Q: What are the target and the starting binder?

A: The target is a PadR N-terminal domain-containing transcription regulator: MMRNIFMGFIRIHLLHHASEGEIFGAEMMAELRRHGYLISSGTLYPILHSLEKDGYLTRRDEVVRGKVRKYYRITEKGINALEDAKKKIQELTEEVM

The binder is a nanobody, numbered sequentially along its chain: QVKLEESGGGLVQAGGSLRLSCAASERISSDYFMAWFRQAPGAEREFVAVIFWSDGDTYYADSVKGRFTISRDNAKVTVYLQMNNLKREDTAVYFCAVGFDGTPADLLPLLLYWGQGTQVTVSS

Folding the sequences together gives this model.
Amino acid sequence: MMRNIFMGFIRIHLLHHASEGEIFGAEMMAELRRHGYLISSGTLYPILHSLEKDGYLTRRDEVVRGKVRKYYRITEKGINALEDAKKKIQELTEEVM
Amino acid sequence: QVKLEESGGGLVQAGGSLRLSCAASERISSDYFMAWFRQAPGAEREFVAVIFWSDGDTYYADSVKGRFTISRDNAKVTVYLQMNNLKREDTAVYFCAVGFDGTPADLLPLLLYWGQGTQVTVSS
């Protein structure tokens, strides 16, 4: 149960940061670790891929210092999902806190 | 249920070195990490270092970077913490932990499997 809850929180973190500008995996890994998540690239990158596949993010590739970097932007579907999630977080906080 | 056994703690002079070991009672899935935390008297338990079982990647608390190294045994479910250039502020009980990759560290007691701890004391 708790495992799925934290995977959900990670997805919300990613959507939030993507709503503020383009993001990439290494940047988000550093950000999540700063928030206390002990997370590997093997866990984070499939989550980013899943969000793209489901239409919440779009991806573009760019060569940076000889390596391909995947940049993600939030879609309109992603913005709507983030706003719905924020509403439910507020409701839950009022009920359990 | 996995059981964790730490060893290697003790008394050491400032500037010295110690190596801690933690052995798990059963194999750890690639979805998990093994980590070291520490708790000084009167303080909250704090993160020290983690190694992810999937790819061997590591991450360290700022206070120990460059002095501590976490590693694993390729043949056993054992993690090590090599502690060099030890300081008095490193004095603490050191705990080994196993948790699911992606776990927030600040929820530790309920989400992780913990060892019993091993005392490290750094003297002048």
């Amino acid at each position: 149960m708790m495992r799925n809850i934290f995977m959900g929180f990670i997805r919300i973190h990613l959507l939030h940061h993507a709503s503020e500008g383009e993001i990439f995996g290494a940047e988000m890994m550093a950000e999540l670790r700063r928030h206390g998540y002990l997370i590997s690239s093997g866990t984070l990158y499939p989550i980013l891929h899943s969000l793209e596949k489901d239409g919440y993010l779009t991806r573009r590739d760019e060569v940076v210092r000889g390596k391909v970097r995947k940049y993600y932007r939030i879609t309109e579907k992603g913005i709507n999902a983030l706003e719905d999630a924020k509403k439910k977080i507020q409701e839950l906080t009022e009920e359990v806190m | 249920q996995v059981k964790l056994e730490e060893s290697g703690g003790g008394l050491v002079q400032a500037g010295g070195s110690l190596r801690l070991s933690c052995a798990a009672s059963e194999r750890i899935s690639s979805d998990y990490f093994m980590a070291w935390f520490r708790q000084a008297p009167g303080a909250e338990r704090e993160f020290v270092a983690v190694i992810f079982w999937s790819d061997g990647d590591t991450y360290y608390a700022d206070s120990v970077k460059g002095r501590f190294t976490i590693s694993r045994d390729n043949a056993k479910v054992t993690v090590y913490l090599q502690m060099n250039n030890l300081k008095r502020e490193d004095t603490a009980v050191y705990f080994c932990a196993v948790g699911f990759d992606g776990t927030p560290a600040d929820l530790l007691p309920l989400l992780l499997y913990w060892g019993q701890g091993t005392q490290v004391t750094v003297s002048s």

Every structure and binding effect here is a computed prediction, with no laboratory measurement behind it.

Q: Where does the nanobody sit?

A: On the target's loop from G36 to S40 and nearby helical residues, including M2, R3, F6, R33 and T43. The binder's CDR3 runs along that loop, hydrogen-bonding backbone to backbone, while its F33, F47, V50, F52 and A105 surround target L38. Swaps are all in the binder, and each mutant is compared with the parent sequence, the best design so far.

Q: Does F52P make this a weaker binder?

A: Yes, it is predicted to be weaker. In CDR2, the F52 ring lies against target L38, I39 and S40, whereas proline reaches only S40. The lost hydrophobic cover probably accounts for the drop.

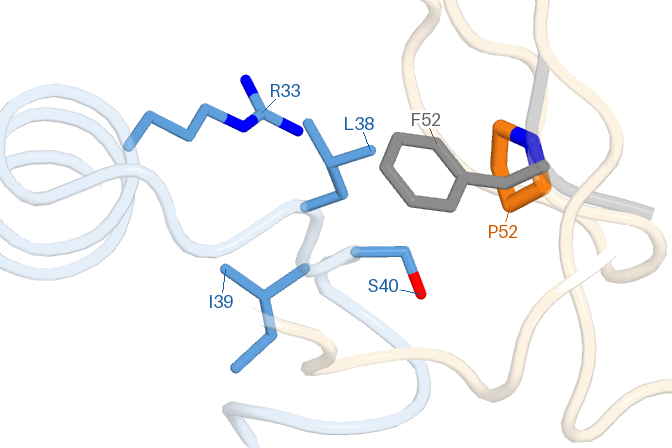
F52P beside target R33, L38, I39 and S40, with the old side chain gray, the new one orange and the target's residues blue. Here and below, any dashes link polar atoms that lie close in one sampled model; only those that persist from model to model count as bonds in the text.

Q: Are F33L and F100R together expected to enhance or reduce affinity?

A: They are expected to enhance it, and this mutant becomes the parent sequence. In CDR1, leucine keeps phenylalanine's contact with target L38. In CDR3, arginine still rests against target R3, despite bringing like charges together. The contacts don't explain the gain, and neither swap can take sole credit.

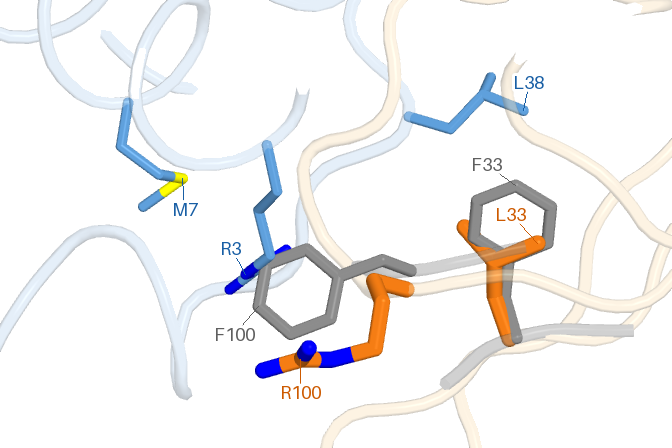
F100R and F33L with target R3, M7 and L38.

Q: Is the interaction likely to be reinforced by S29F?

A: No, it is likely left about as it is. Neither serine nor phenylalanine at this CDR1 position makes steady contact with the target, so the parent sequence keeps serine.

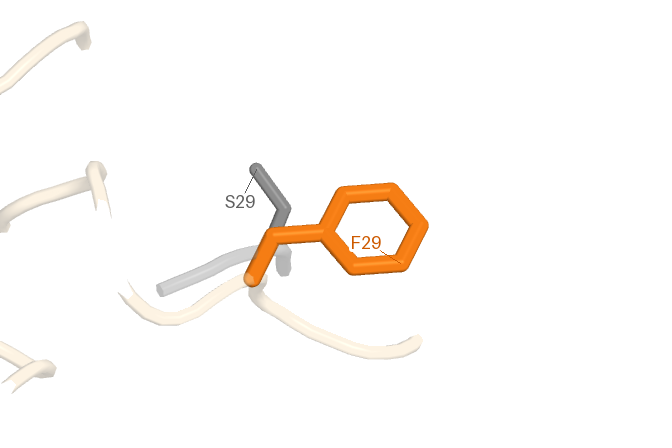
S29F, with no target residue close enough to draw.

Q: Would L111F make the binder better?

A: Probably, yes, and it joins the parent sequence. In CDR3, L111 touches target M2 and F6. The phenylalanine meets target L38 instead, while the binder's L110 picks up F6. The predicted gain may come from enclosing L38 more fully while keeping F6 covered.

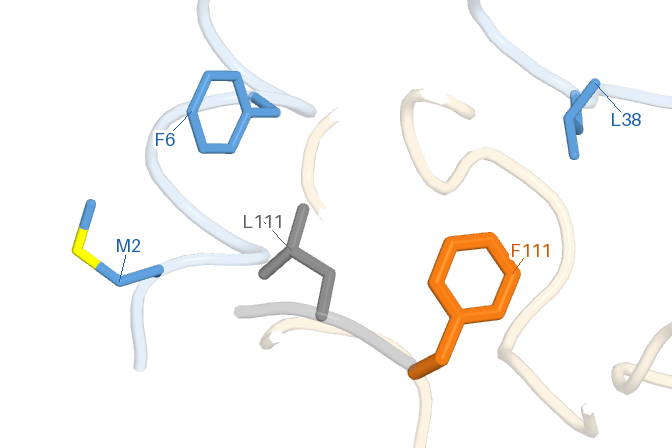
L111F with target M2, F6 and L38.

Q: Quick check on L33M with T103L: gain, loss, or wash?

A: A predicted loss. Methionine still touches target L38. In CDR3, leucine keeps threonine's backbone hydrogen bond to L38 and adds contact with target R3. However, the binder's F111 loses L38, which may outweigh that addition. Either swap could be responsible.

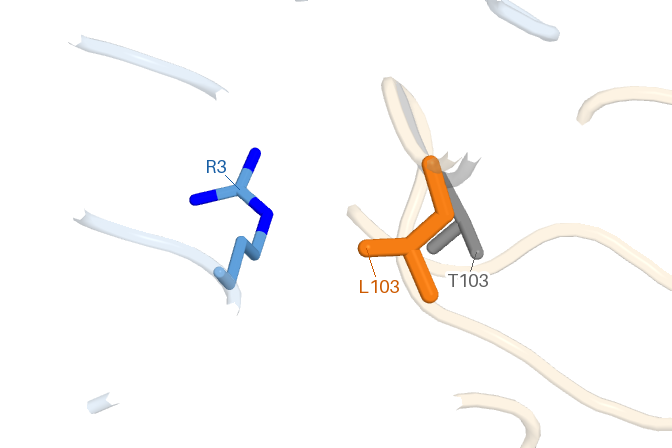
T103L beside target R3.

Q: Can you tell me whether P104F weakens binding?

A: Yes, the prediction is far weaker. P104 in CDR3 nestles against target F6 and Y37, and with phenylalanine no reliable bound arrangement emerges. Proline's compact ring may both fit this spot and hold the loop in shape.

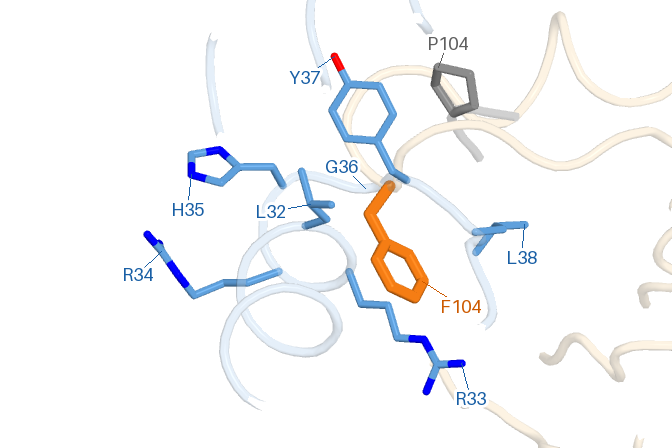
P104F laid onto the parent sequence's pose, beside target residues L32 through L38.

Q: Is T103R expected to enhance or reduce affinity?

A: It is expected to reduce it sharply. The backbone hydrogen bond to target L38 survives, but the binder's F111 again loses L38. A long side chain may disturb CDR3, and a positive charge may be unwelcome near target R3.

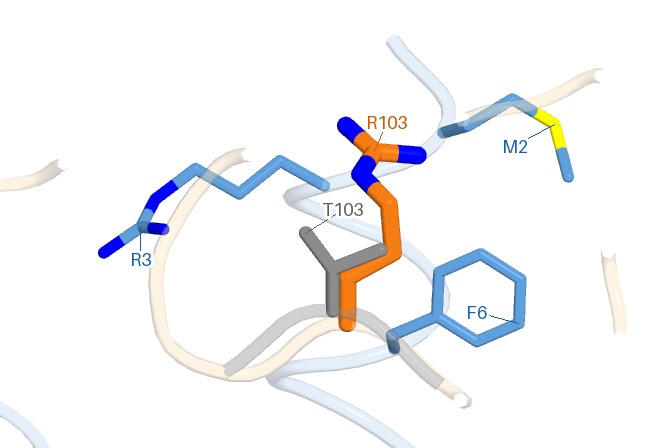
T103R with target M2, R3 and F6.

Q: Is T103K likely to reinforce the interaction?

A: No, it likely undermines it badly. As with arginine, the backbone bond stays and the binder's F111 comes off target L38. That contact also disappears in the mutant carrying uncharged leucine here, so threonine's short, branched shape may matter as well as charge.

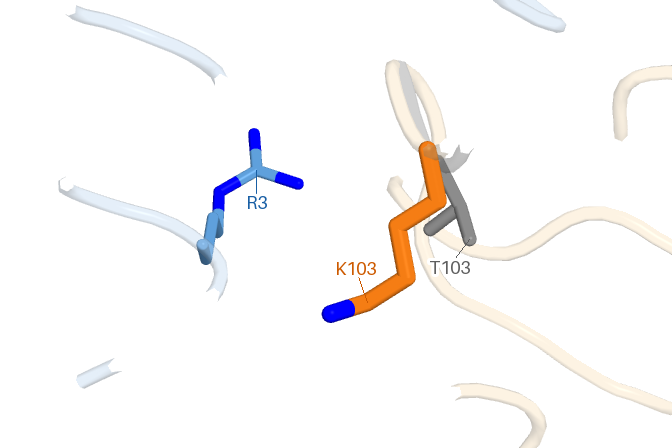
T103K beside target R3.

Q: Would G102P improve the binder?

A: Probably not; it looks far worse. G102 in CDR3 hydrogen-bonds to the backbone of target L38. With proline the binder docks differently, and this residue meets target P46 and S50. Proline lacks a backbone NH and restricts the chain, either of which could break the original pairing.

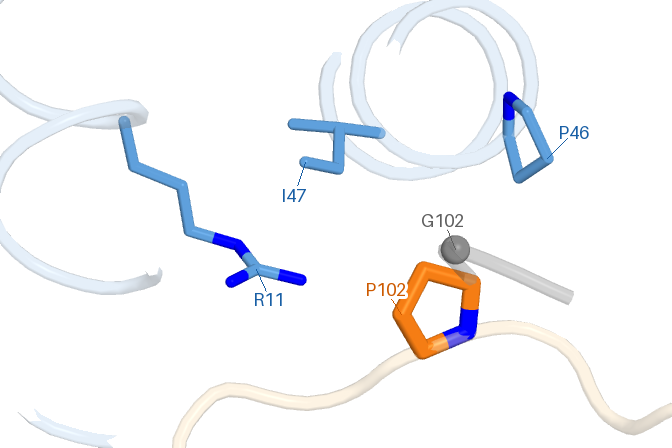
G102P near target R11, P46 and I47, with the old binder laid onto the new pose.

Q: And G102N: gain, loss, or wash?

A: A large predicted loss. Asparagine keeps the backbone bond to target L38 and adds contact with target I10 and I39. But the binder's R100 and D101 lose their hold on target R3, and its S54 loses a hydrogen bond to target S40. A polar side chain in this hydrophobic spot seems to displace its neighbors, so glycine may suit it by taking up no room.

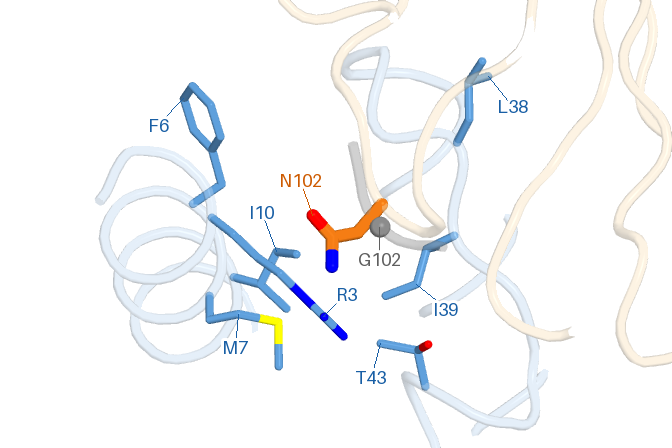
G102N among target R3, F6, I10, L38 and I39.

Q: Do D101W and L110F together make a weaker binder?

A: Yes, weaker in the prediction. D101 in CDR3 hydrogen-bonds to target S40 and T43. Tryptophan gives up those bonds, keeps a backbone bond to target R3, and spreads over target R3, M7, I39, T43 and I47. At binder position 110, phenylalanine keeps target F6 and trades M2 for M1.

Elsewhere, the binder's D31 gains a salt bridge to R3 and its D55 bonds to S40 and G42, while its F52 loses target R33 and its S54 loses S40. Aspartate's polar bonds may be worth more than the added contacts, though the swaps aren't tested separately.

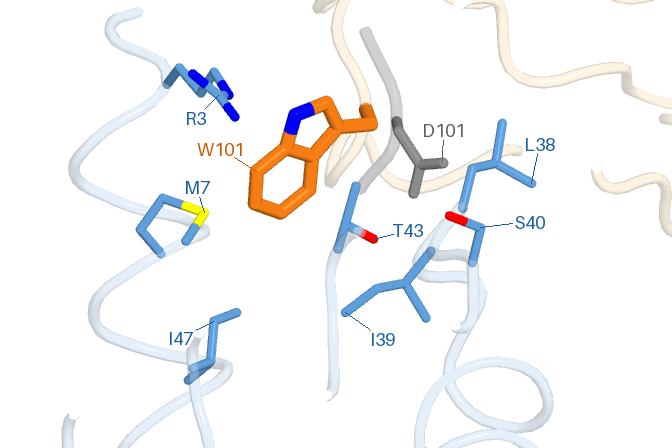
D101W with target R3, M7, I39, S40, T43 and I47.

Q: Should P104L enhance or reduce affinity?

A: It is expected to reduce it greatly. Proline's contacts with target F6 and Y37 give way to no dependable docking at all. Leucine fares like phenylalanine, suggesting that hydrophobicity alone cannot replace proline's shape.

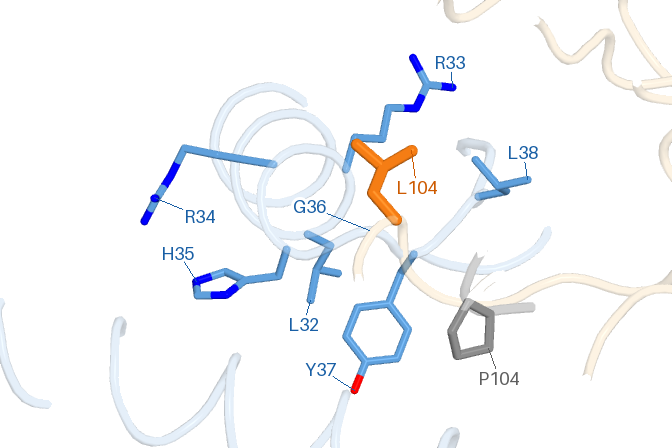
P104L laid onto the parent sequence's pose, beside target residues L32 through L38.

Q: Is the interaction likely to be reinforced by F52D?

A: No, it is likely to be severely undermined. In the parent sequence, F52 spans target R33, L38, I39 and S40. Aspartate touches only S40, and the binder's S54 loses its bond to that serine. As with proline, a small side chain seems unable to cover this largely hydrophobic stretch.

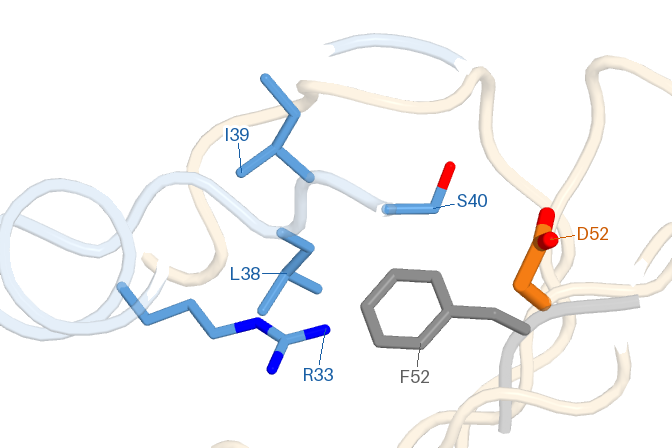
F52D with target R33, L38, I39 and S40.

Q: Would L33F make the binder better?

A: Probably not; it looks worse. Restoring the original phenylalanine keeps contact with target L38, but the binder's F111 loses it. The two rings may compete for space around L38. This favors leucine in the present parent sequence, without settling which swap drives the earlier gain with F100R.

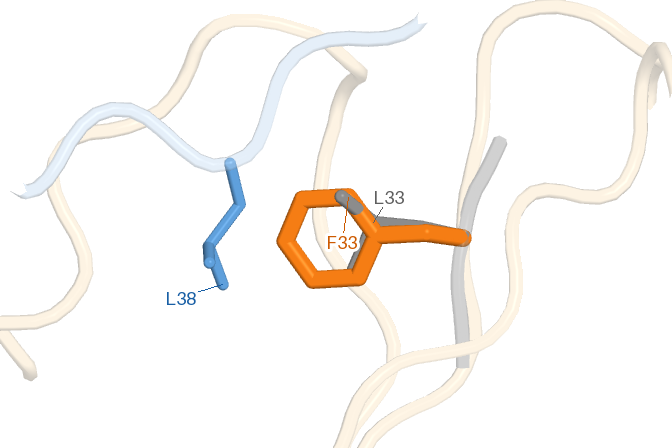
L33F beside target L38.

Q: L33T with V50F: gain, loss, or wash?

A: A heavy predicted loss. The binder's L33 and its CDR2 residue V50 both touch target L38. Threonine makes no steady contact, and phenylalanine meets target G42 and P46 as the binder shifts. The binder's F52 also loses target R33, L38 and I39. Shrinking one wall of the L38 pocket while enlarging another probably spoils the fit.

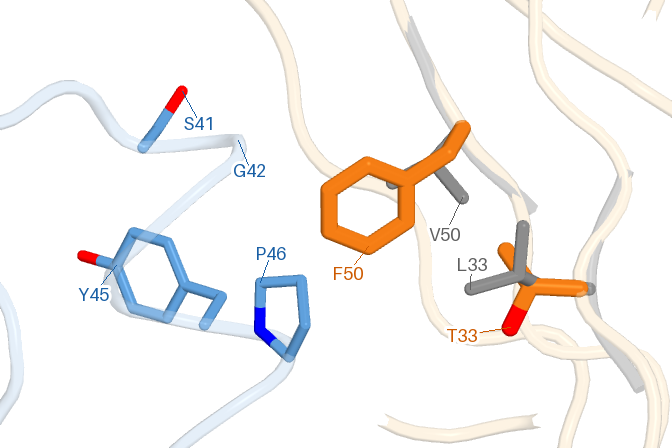
V50F and L33T near target S41, G42, Y45 and P46, with the old binder laid onto the new pose.

Q: Do F52I and A105D together weaken binding?

A: Yes, the prediction is much weaker. In the parent sequence, F52 covers target R33 and L38 through S40, while A105 in CDR3 touches target L38 and bonds to the backbone of target G36. The mutant has no trustworthy bound pose. Losing the ring or placing a charge beside L38 could each be the cause.

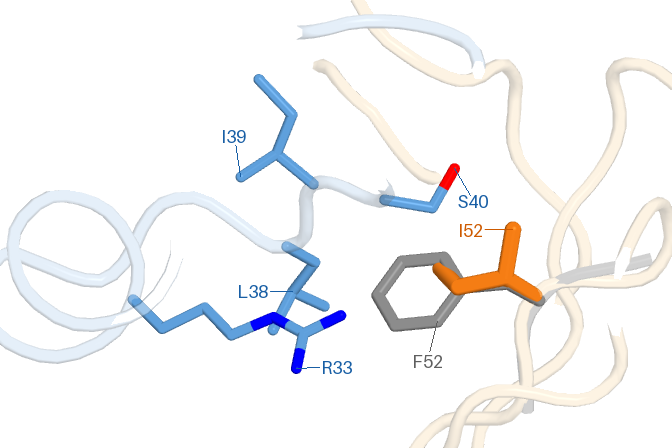
F52I laid onto the parent sequence's pose, with target R33, L38, I39 and S40.

Q: Which design comes out best overall?

A: The one carrying F33L, F100R and L111F, predicted to bind far better than the start and with a confidently modelled interface: QVKLEESGGGLVQAGGSLRLSCAASERISSDYLMAWFRQAPGAEREFVAVIFWSDGDTYYADSVKGRFTISRDNAKVTVYLQMNNLKREDTAVYFCAVGRDGTPADLLPLFLYWGQGTQVTVSS

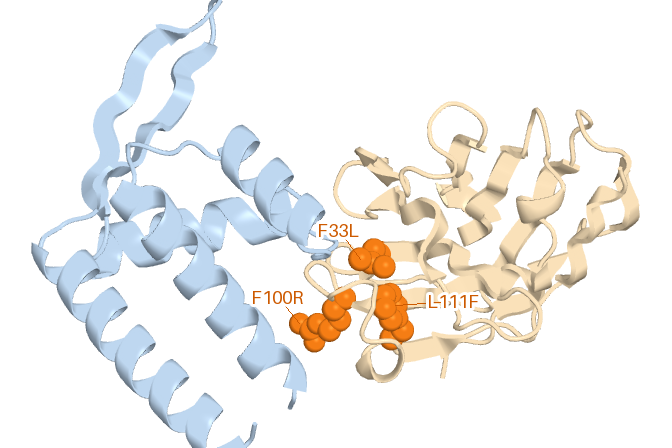
The whole final complex, with the target pale blue, the binder pale orange and the side chains that differ from the start as orange spheres.

Q: What does this target want from a binder?

A: The predictions favor a snug hydrophobic pocket around target L38, built from the binder's L33, F47, V50, F52, A105 and F111. Leucine suits position 33 and phenylalanine suits 52 and 111.

They also favor a CDR3 whose backbone pairs with the target's loop, with glycine at 102, threonine at 103 and proline at 104. The binder's P104, L107 and L110 cover target F6. Polar partners complete the interface: binder D101 for target S40 and T43, binder S54 for S40, and binder D57 for target R33. The binder's R100 is tolerated beside target R3, though its own contribution is unresolved.

The predictions argue against small replacements for F52, bulkier residues at 102 through 104, long positive side chains at 103, and crowding or opening the L38 pocket. Added contacts tend not to pay when they cost existing ones.